The target, the HicA toxin of an alphaproteobacterial toxin-antitoxin system: MDHRHRKVLHALFAHPVSGNINFTSVQHMLTELGADIDNRSGARIGVTLKGHTVVFHHAHKTLPVEEVLQVKKFLTDSGIDPADYPV

The starting binder, a 122-residue nanobody: QVQLVESGGGLVQAGGSLRLSCAASGSLSNLYEMGWYRQAPGKQRELVAVILASGGTIYADSVEGRSTISSDNAKNTVYLQLSSLKPEDTAVYYCNALLRVPGNPDRFRDYWGQGTQVTVSS

Predicted structure:
């Protein structure tokens, strides 16, 4: 995985939760992980990886904190561990 | 099956306020989120605000600081309070409910209301 996207992955798992993660960078990182991206109506983004699906919203330039938590859980449920993608 | 009925739209002067209501009926046990969207003539439908099943809220940039989405779970009703209204807020406002499909949590189903008109005059 591209070093830029490894940094995005680690930012999603940061403590405390970051409110400064660029939305399109998250989308590109998910695509590099092999996720299927489905653009839905009303700014919705459906993401499927390894049989798991999350919906989040392109409402801002950055990913809202509430959705960082949802994406983090989705990645964990999909078997993604940031330790496997060192920065 | 979910049914959504919006109310509270109307004509309001710039700088005014409105409270939109969305009453939901039917089976809501798999609810993922509810939200408000709007569509102005000649434009695509756009997000206004979402309330997640967890209670978290998400706002579009255009209404952040001027809107509050909230829910009354006892009434299965979601509200959108709009304030400091501008002529650019003129649109049909739609309520939406997104549910996970029963027995298939990796699939989602949308339900939409018929919309309520908000018109902001200068």
């Amino acid at each position: 995985m591209d070093h830029r996207h490894r940094k995005v992955l680690h930012a999603l798992f940061a403590h405390p939760v970051s409110g400064n993660i660029n939305f399109t960078s998250v989308q590109h990182m998910l695509t590099e992980l092999g996720a299927d991206i489905d653009n839905r109506s009303g700014a919705r983004i459906g993401v499927t990886l390894k049989g798991h699906t999350v919906v989040f919203h392109h409402a801002h330039k950055t990913l809202p904190v509430e959705e960082v938590l949802q994406v983090k859980k989705f990645l964990t449920d999909s078997g993604i561990d940031p330790a496997d993608y060192p920065v | 099956q979910v049914q959504l009925v919006e109310s509270g739209g109307g004509l309001v002067q710039a700088g005014g306020s409105l409270r939109l209501s969305c009453a939901a009926s039917g089976s809501l046990s798999n609810l993922y989120e509810m939200g408000w969207y709007r569509q102005a003539p000649g434009k695509q439908r756009e997000l206004v605000a979402v309330i997640l099943a967890s209670g978290g809220t998400i706002y579009a940039d255009s209404v952040e600081g001027r809107s509050t989405i909230s829910s009354d779970n006892a009434k299965n009703t979601v509200y959108l309070q709009l304030s400091s209204l501008k002529p650019e807020d003129t649109a049909v406002y739609y309520c939406n409910a997104l549910l996970r499909v029963p027995g298939n949590p990796d699939r989602f189903r949308d339900y939409w209301g018929q919309g309520t008109q908000v018109t902001v005059s200068s």

The site centers on the target's strand residues R44 and H52 through H57. Around them lie loop residues G42, G51, A59, H60 and P64, and a helical patch of E66, E67 and Q70. The nanobody reaches this surface with its three CDR loops and part of its framework.

Numbering runs sequentially along each chain, with no antibody scheme, and every change is made in the binder. All structures and binding outcomes here are computed rather than measured.

Q: Would the Y59V, D110P variant be predicted to bind less well than the starting design?

A: Yes, far less well. The binder's D110, in CDR3, forms a salt bridge with the target's R44, while Y59, in CDR2, hydrogen-bonds to the target's H60 through its backbone. The variant has no reliable pose. Valine could keep a backbone bond, but proline removes the charge and constrains the loop, making it the likelier culprit.

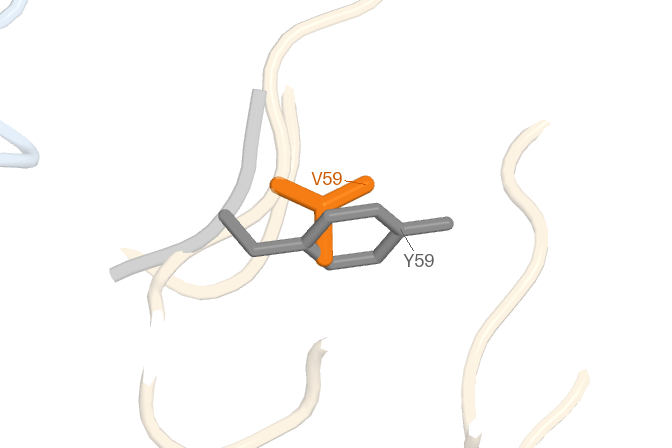
Y59V, with no target residue near enough to draw; in the close-ups, old side chains are gray, new ones orange and target residues blue. The close-ups each come from a single predicted structure, whose polar contacts are dashed; the text goes by what most predictions agree on, which may be fewer bonds.

Q: Could you tell me whether N104R with D106T improves predicted affinity?

A: No, it holds about steady. CDR3 position 104 makes no lasting contact as either asparagine or arginine. At 106, a backbone hydrogen bond to the target's T53 gives way to threonine packing against G51 and T53, perhaps an even trade. The starting design remains the running best.

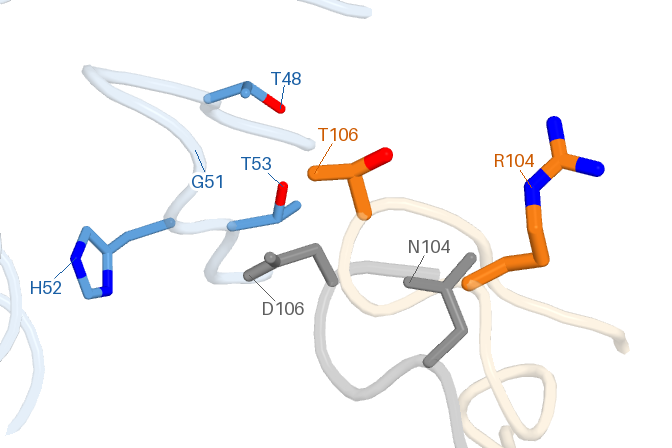
D106T and N104R, with the target's T48, G51, H52 and T53.

Q: Predicted gain, loss or no change from E33L with F108Q?

A: A large loss. E33, in CDR1, pairs with the target's R44 and hydrogen-bonds to H57, and F108, in CDR3, rests against T53 and V55. The variant cannot be docked with confidence. Leucine gives up the polar bonds and glutamine gives up a nonpolar ring, so either could be responsible.

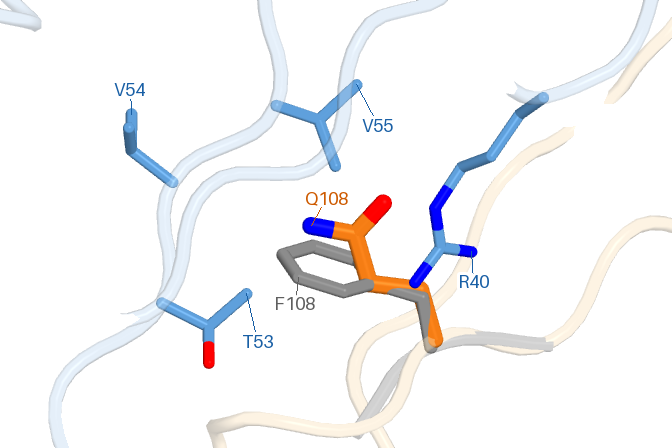
F108Q laid onto the earlier pose, with the target's R40, T53, V54 and V55.

Q: Would the Y32T, L52K variant be expected to bind less well than the running best?

A: Yes, by a wide margin. Y32, in CDR1, lies against the target's V55 and hydrogen-bonds to its backbone, a reach threonine probably lacks. L52, in CDR2, only grazes E66 and Q70. A lysine near E66 looks attractive on paper, but no dependable pose emerges to show a salt bridge.

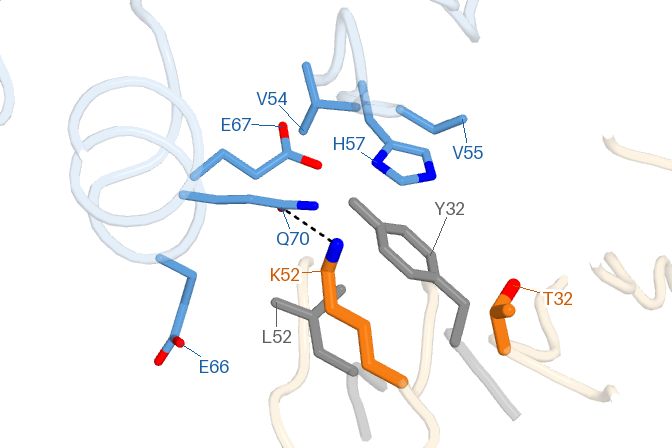
L52K and Y32T, with the target's V54, V55, H57, E66, E67 and Q70.

Q: I'd be obliged to know: does I58L with L98I improve computed affinity?

A: No, it drops sharply. I58, in CDR2, sits against the target's H57 and E67, and L98, in CDR3, against R44 and V55. The changes only move a branch in each side chain, yet the pose becomes uncertain. Shape may matter at one or both positions, though the contacts don't say how.

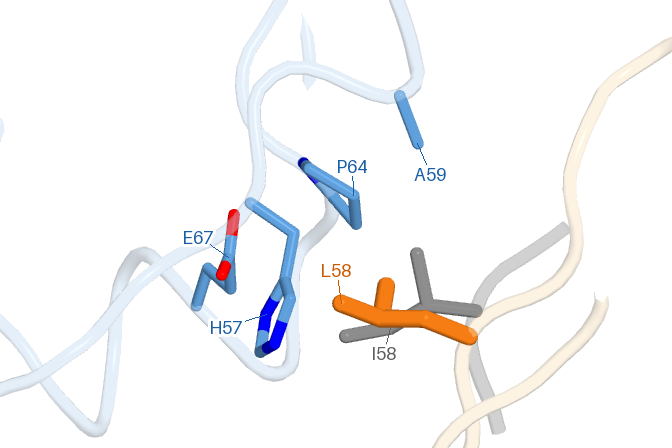
I58L, with the target's H57, A59, P64 and E67.

Q: Gain, loss or no change in modelled binding from Y32D with V50Q?

A: A heavy loss. The binder's Y32 normally covers the target's V55, and V50, in CDR2, touches H57. With both replaced, no convincing complex forms. Aspartate is short and charged and glutamine is longer and more polar than valine, so both may be poor substitutes for that packing.

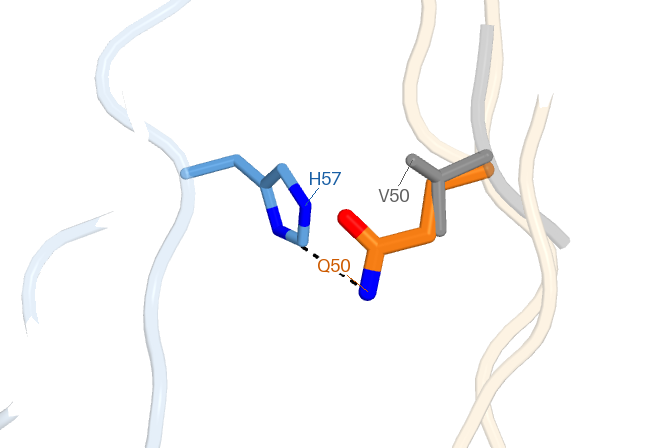
V50Q, with the target's H57.

Q: Would the I58W, N96T variant be predicted to bind less well than the running best?

A: Yes, much less well. N96, at the base of CDR3, hydrogen-bonds to the target's R44, and threonine may be too short to do so. Tryptophan could also crowd the space I58 fills beside H57 and E67. Without a trustworthy pose, both explanations stay open.

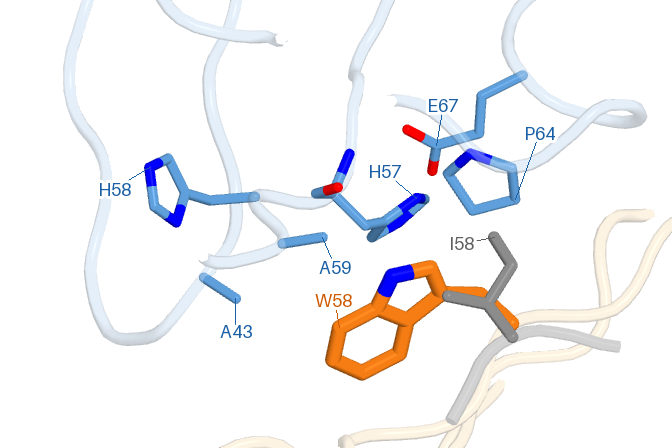
I58W, with the target's A43, H57, H58, A59, P64 and E67.

Q: Can you say whether E33A with L98I improves predicted affinity?

A: No, it falls steeply, and the binder finds no settled position. Both residues normally touch the target's R44. Alanine removes E33's bonds to R44 and H57 and leaves little in their place, while isoleucine may fit differently against V55.

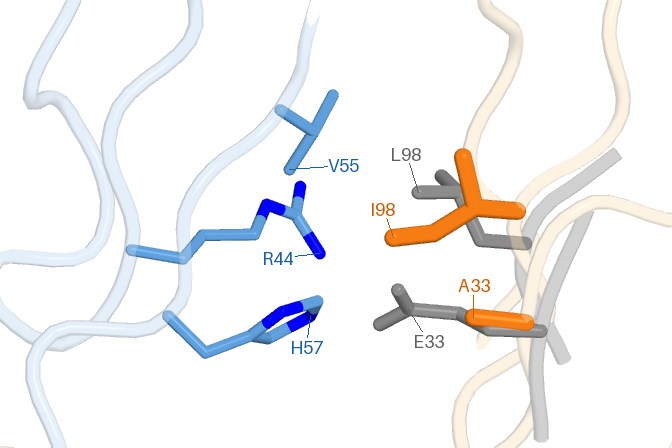
L98I and E33A, with the target's R44, V55 and H57.

Q: Computed gain, loss or no change from Y32D with L98I?

A: A large loss. The binder's Y32 and L98 both lean on the target's V55, so this variant probably disturbs that nonpolar patch twice over, and its placement is unreliable. L98I has now accompanied large losses with three different partners, which casts suspicion on it without isolating it.

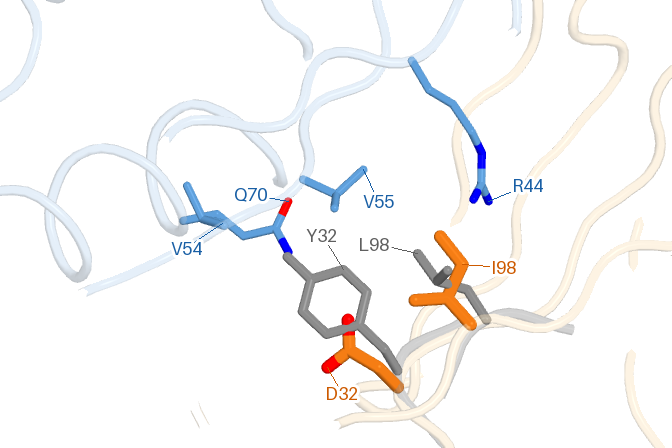
L98I and Y32D, with the target's R44, V54, V55 and Q70.

Q: Would the E33I, N96L variant be expected to bind less well than the running best?

A: Yes, far less well. E33 and N96 both offer oxygen atoms to the target's R44, and their replacements are purely aliphatic. No clear pose results. Plausibly, the arginine's charged tip is left short of partners.

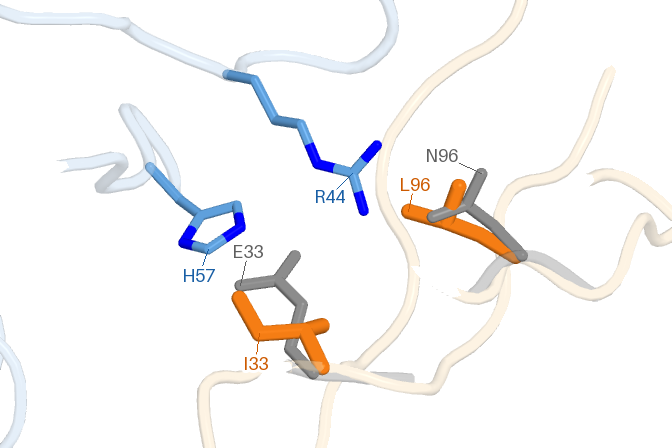
E33I and N96L laid onto the earlier pose, with the target's R44 and H57.

Q: Would you kindly tell me whether V50Q with N96M improves modelled affinity?

A: No, it drops a long way, with no dependable docking. Methionine is a poor stand-in for N96's hydrogen bond to the target's R44, and glutamine may not fit where V50 meets H57. Threonine, leucine and methionine at 96 have all appeared in large losses, though always alongside another change.

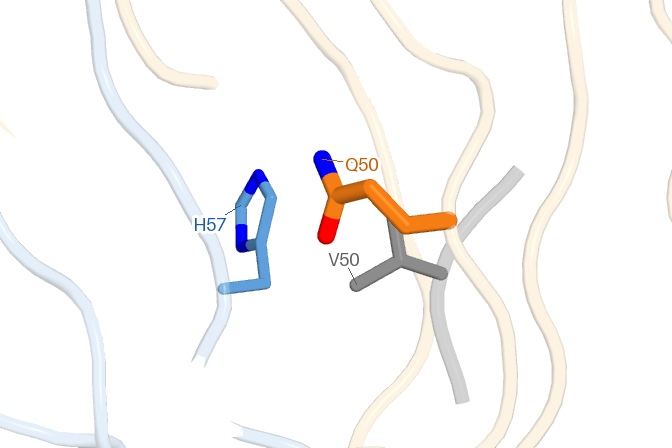
V50Q, with the target's H57.

Q: Predicted gain, loss or no change from Y32A with Y59I?

A: A clear loss, though a less severe one. I59 keeps the backbone hydrogen bond to the target's H60, and the binder's D61 adds a backbone bond with A59. A32, however, loses both the packing on V55 and the bond to its backbone. That makes the missing Y32 the likelier cause, and the starting design stays in place.

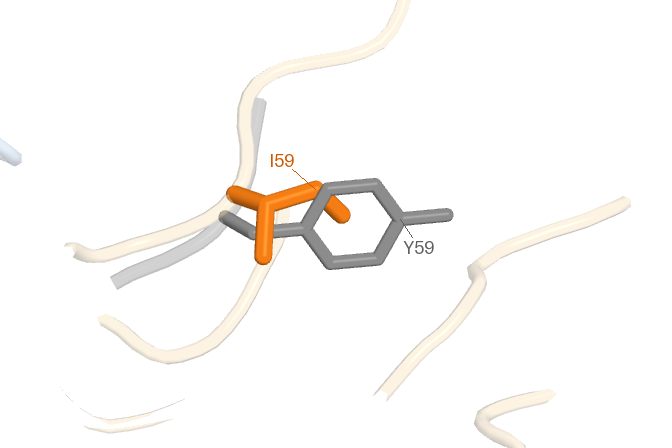
Y59I, with no target residue near enough to draw.

Q: Would the E33F, D106N variant be predicted to bind less well than the running best?

A: No, it would bind far better. F33 trades the salt bridge and hydrogen bond for packing against the target's R44, V55 and H57. N106 packs against G51 and H52 in place of D106's backbone bond to T53. The framework gains too: Y37 hydrogen-bonds to H57, L47 rests against it, and R45 makes a backbone bond with G42.

A flat aromatic ring can lie against arginine and histidine, which may be what leucine, alanine and isoleucine lacked at 33. The binder's Y37, N96 and D110 also remain as polar partners for R44. The credit belongs to the pair, and both changes enter the new running best.

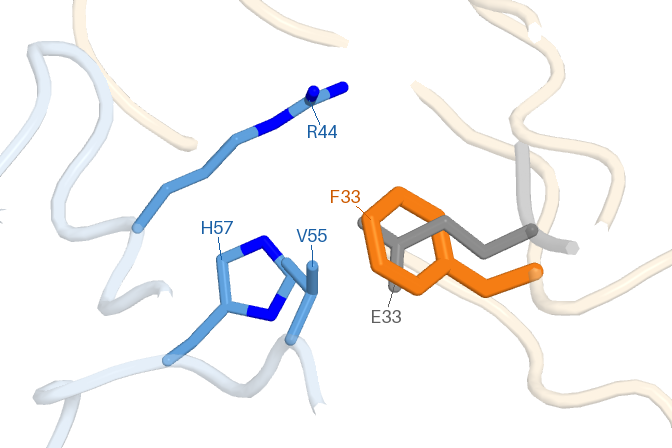
E33F, with the target's R44, V55 and H57.

Q: Could you tell me whether adding L98P and D110V improves predicted affinity?

A: No, it drops sharply. In the running best, L98 rests on the target's V55 and D110 still pairs with R44. The variant has no credible pose. Valine cannot form the salt bridge, and proline may both lose the packing and distort the base of CDR3.

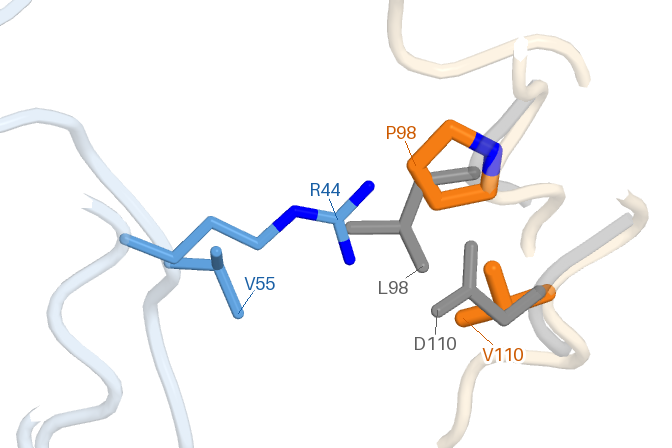
L98P and D110V laid onto the earlier pose, with the target's R44 and V55.

Q: Gain, loss or no change in computed binding from Y32R with I58F?

A: A large loss, leaving the binding mode unresolved. Arginine removes the ring that Y32 lays on the target's V55. I58 now sits against P64 and E67, where phenylalanine, like tryptophan earlier, may be the wrong shape. Neither change is kept.

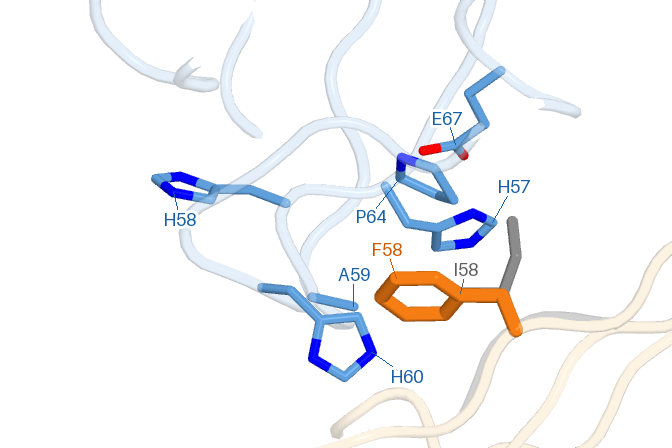
I58F laid onto the earlier pose, with the target's H57, H58, A59, H60, P64 and E67.

Q: Would the L52Y, S54T variant be expected to bind less well than the running best?

A: No, it would bind better. L52 already packs against the target's E66 and Q70. Y52 extends that packing to E67 and hydrogen-bonds to both E67 and the V55 backbone. Also in CDR2, S54 has no lasting contact, whereas T54 hydrogen-bonds to E66.

Nearby, the binder's Y32 gains packing and a hydrogen bond with Q70, and I58 regains contact with H57. Hydroxyl groups seem well suited to this acidic helix, though the two contributions can't be separated. Both changes are carried forward.

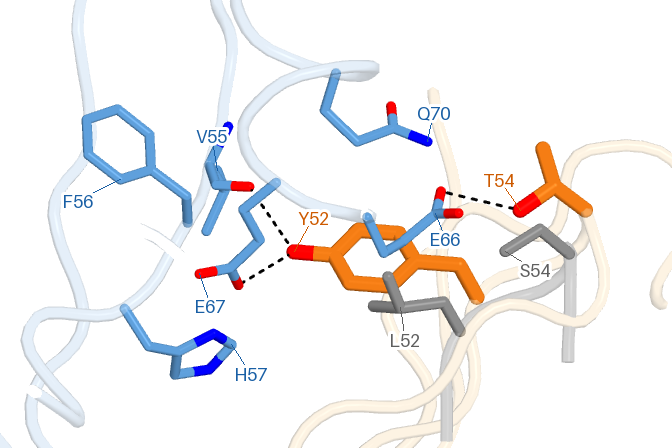
L52Y and S54T, with the target's V55, F56, H57, E66, E67 and Q70.

The best design overall carries E33F, L52Y, S54T and D106N, and is predicted to bind far better than the start, with a confidently modelled interface: QVQLVESGGGLVQAGGSLRLSCAASGSLSNLYFMGWYRQAPGKQRELVAVIYATGGTIYADSVEGRSTISSDNAKNTVYLQLSSLKPEDTAVYYCNALLRVPGNPNRFRDYWGQGTQVTVSS

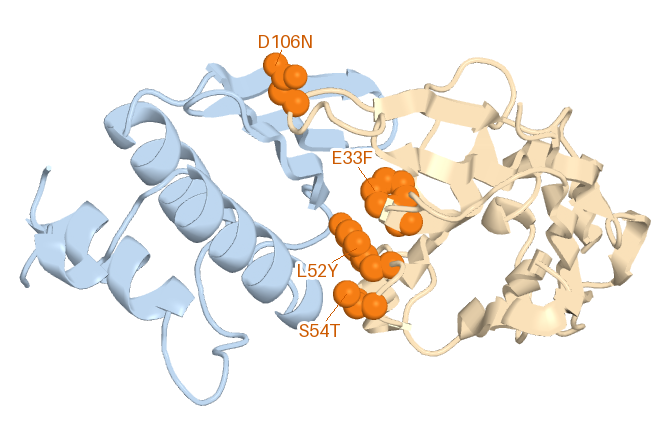
The final complex, with the target pale blue, the binder pale orange and the side chains that differ from the start as orange spheres.

So what does this target want? The predictions favor aromatic and nonpolar cover for its strand residues: the binder's Y32, F33, L98 and F108 on V55, and F33, Y37, L47, V50 and I58 around H57. For the target's R44, they favor a ring alongside it at 33 with polar partners retained at Y37, N96 and D110. On the helix, they favor hydroxyl-bearing Y52 and T54 facing E66 and E67, with Y32 reaching Q70. At the edges, neutral N106 sits against the target's G51 and H52, and Y59 and D61 hold H60.

The predictions argue against replacing Y32, stripping polar groups from 96 or 110, putting glutamine at 50 or 108, or reshaping I58 and L98, even conservatively. Every change was tried in a pair, so these warnings apply most firmly to the combinations tested.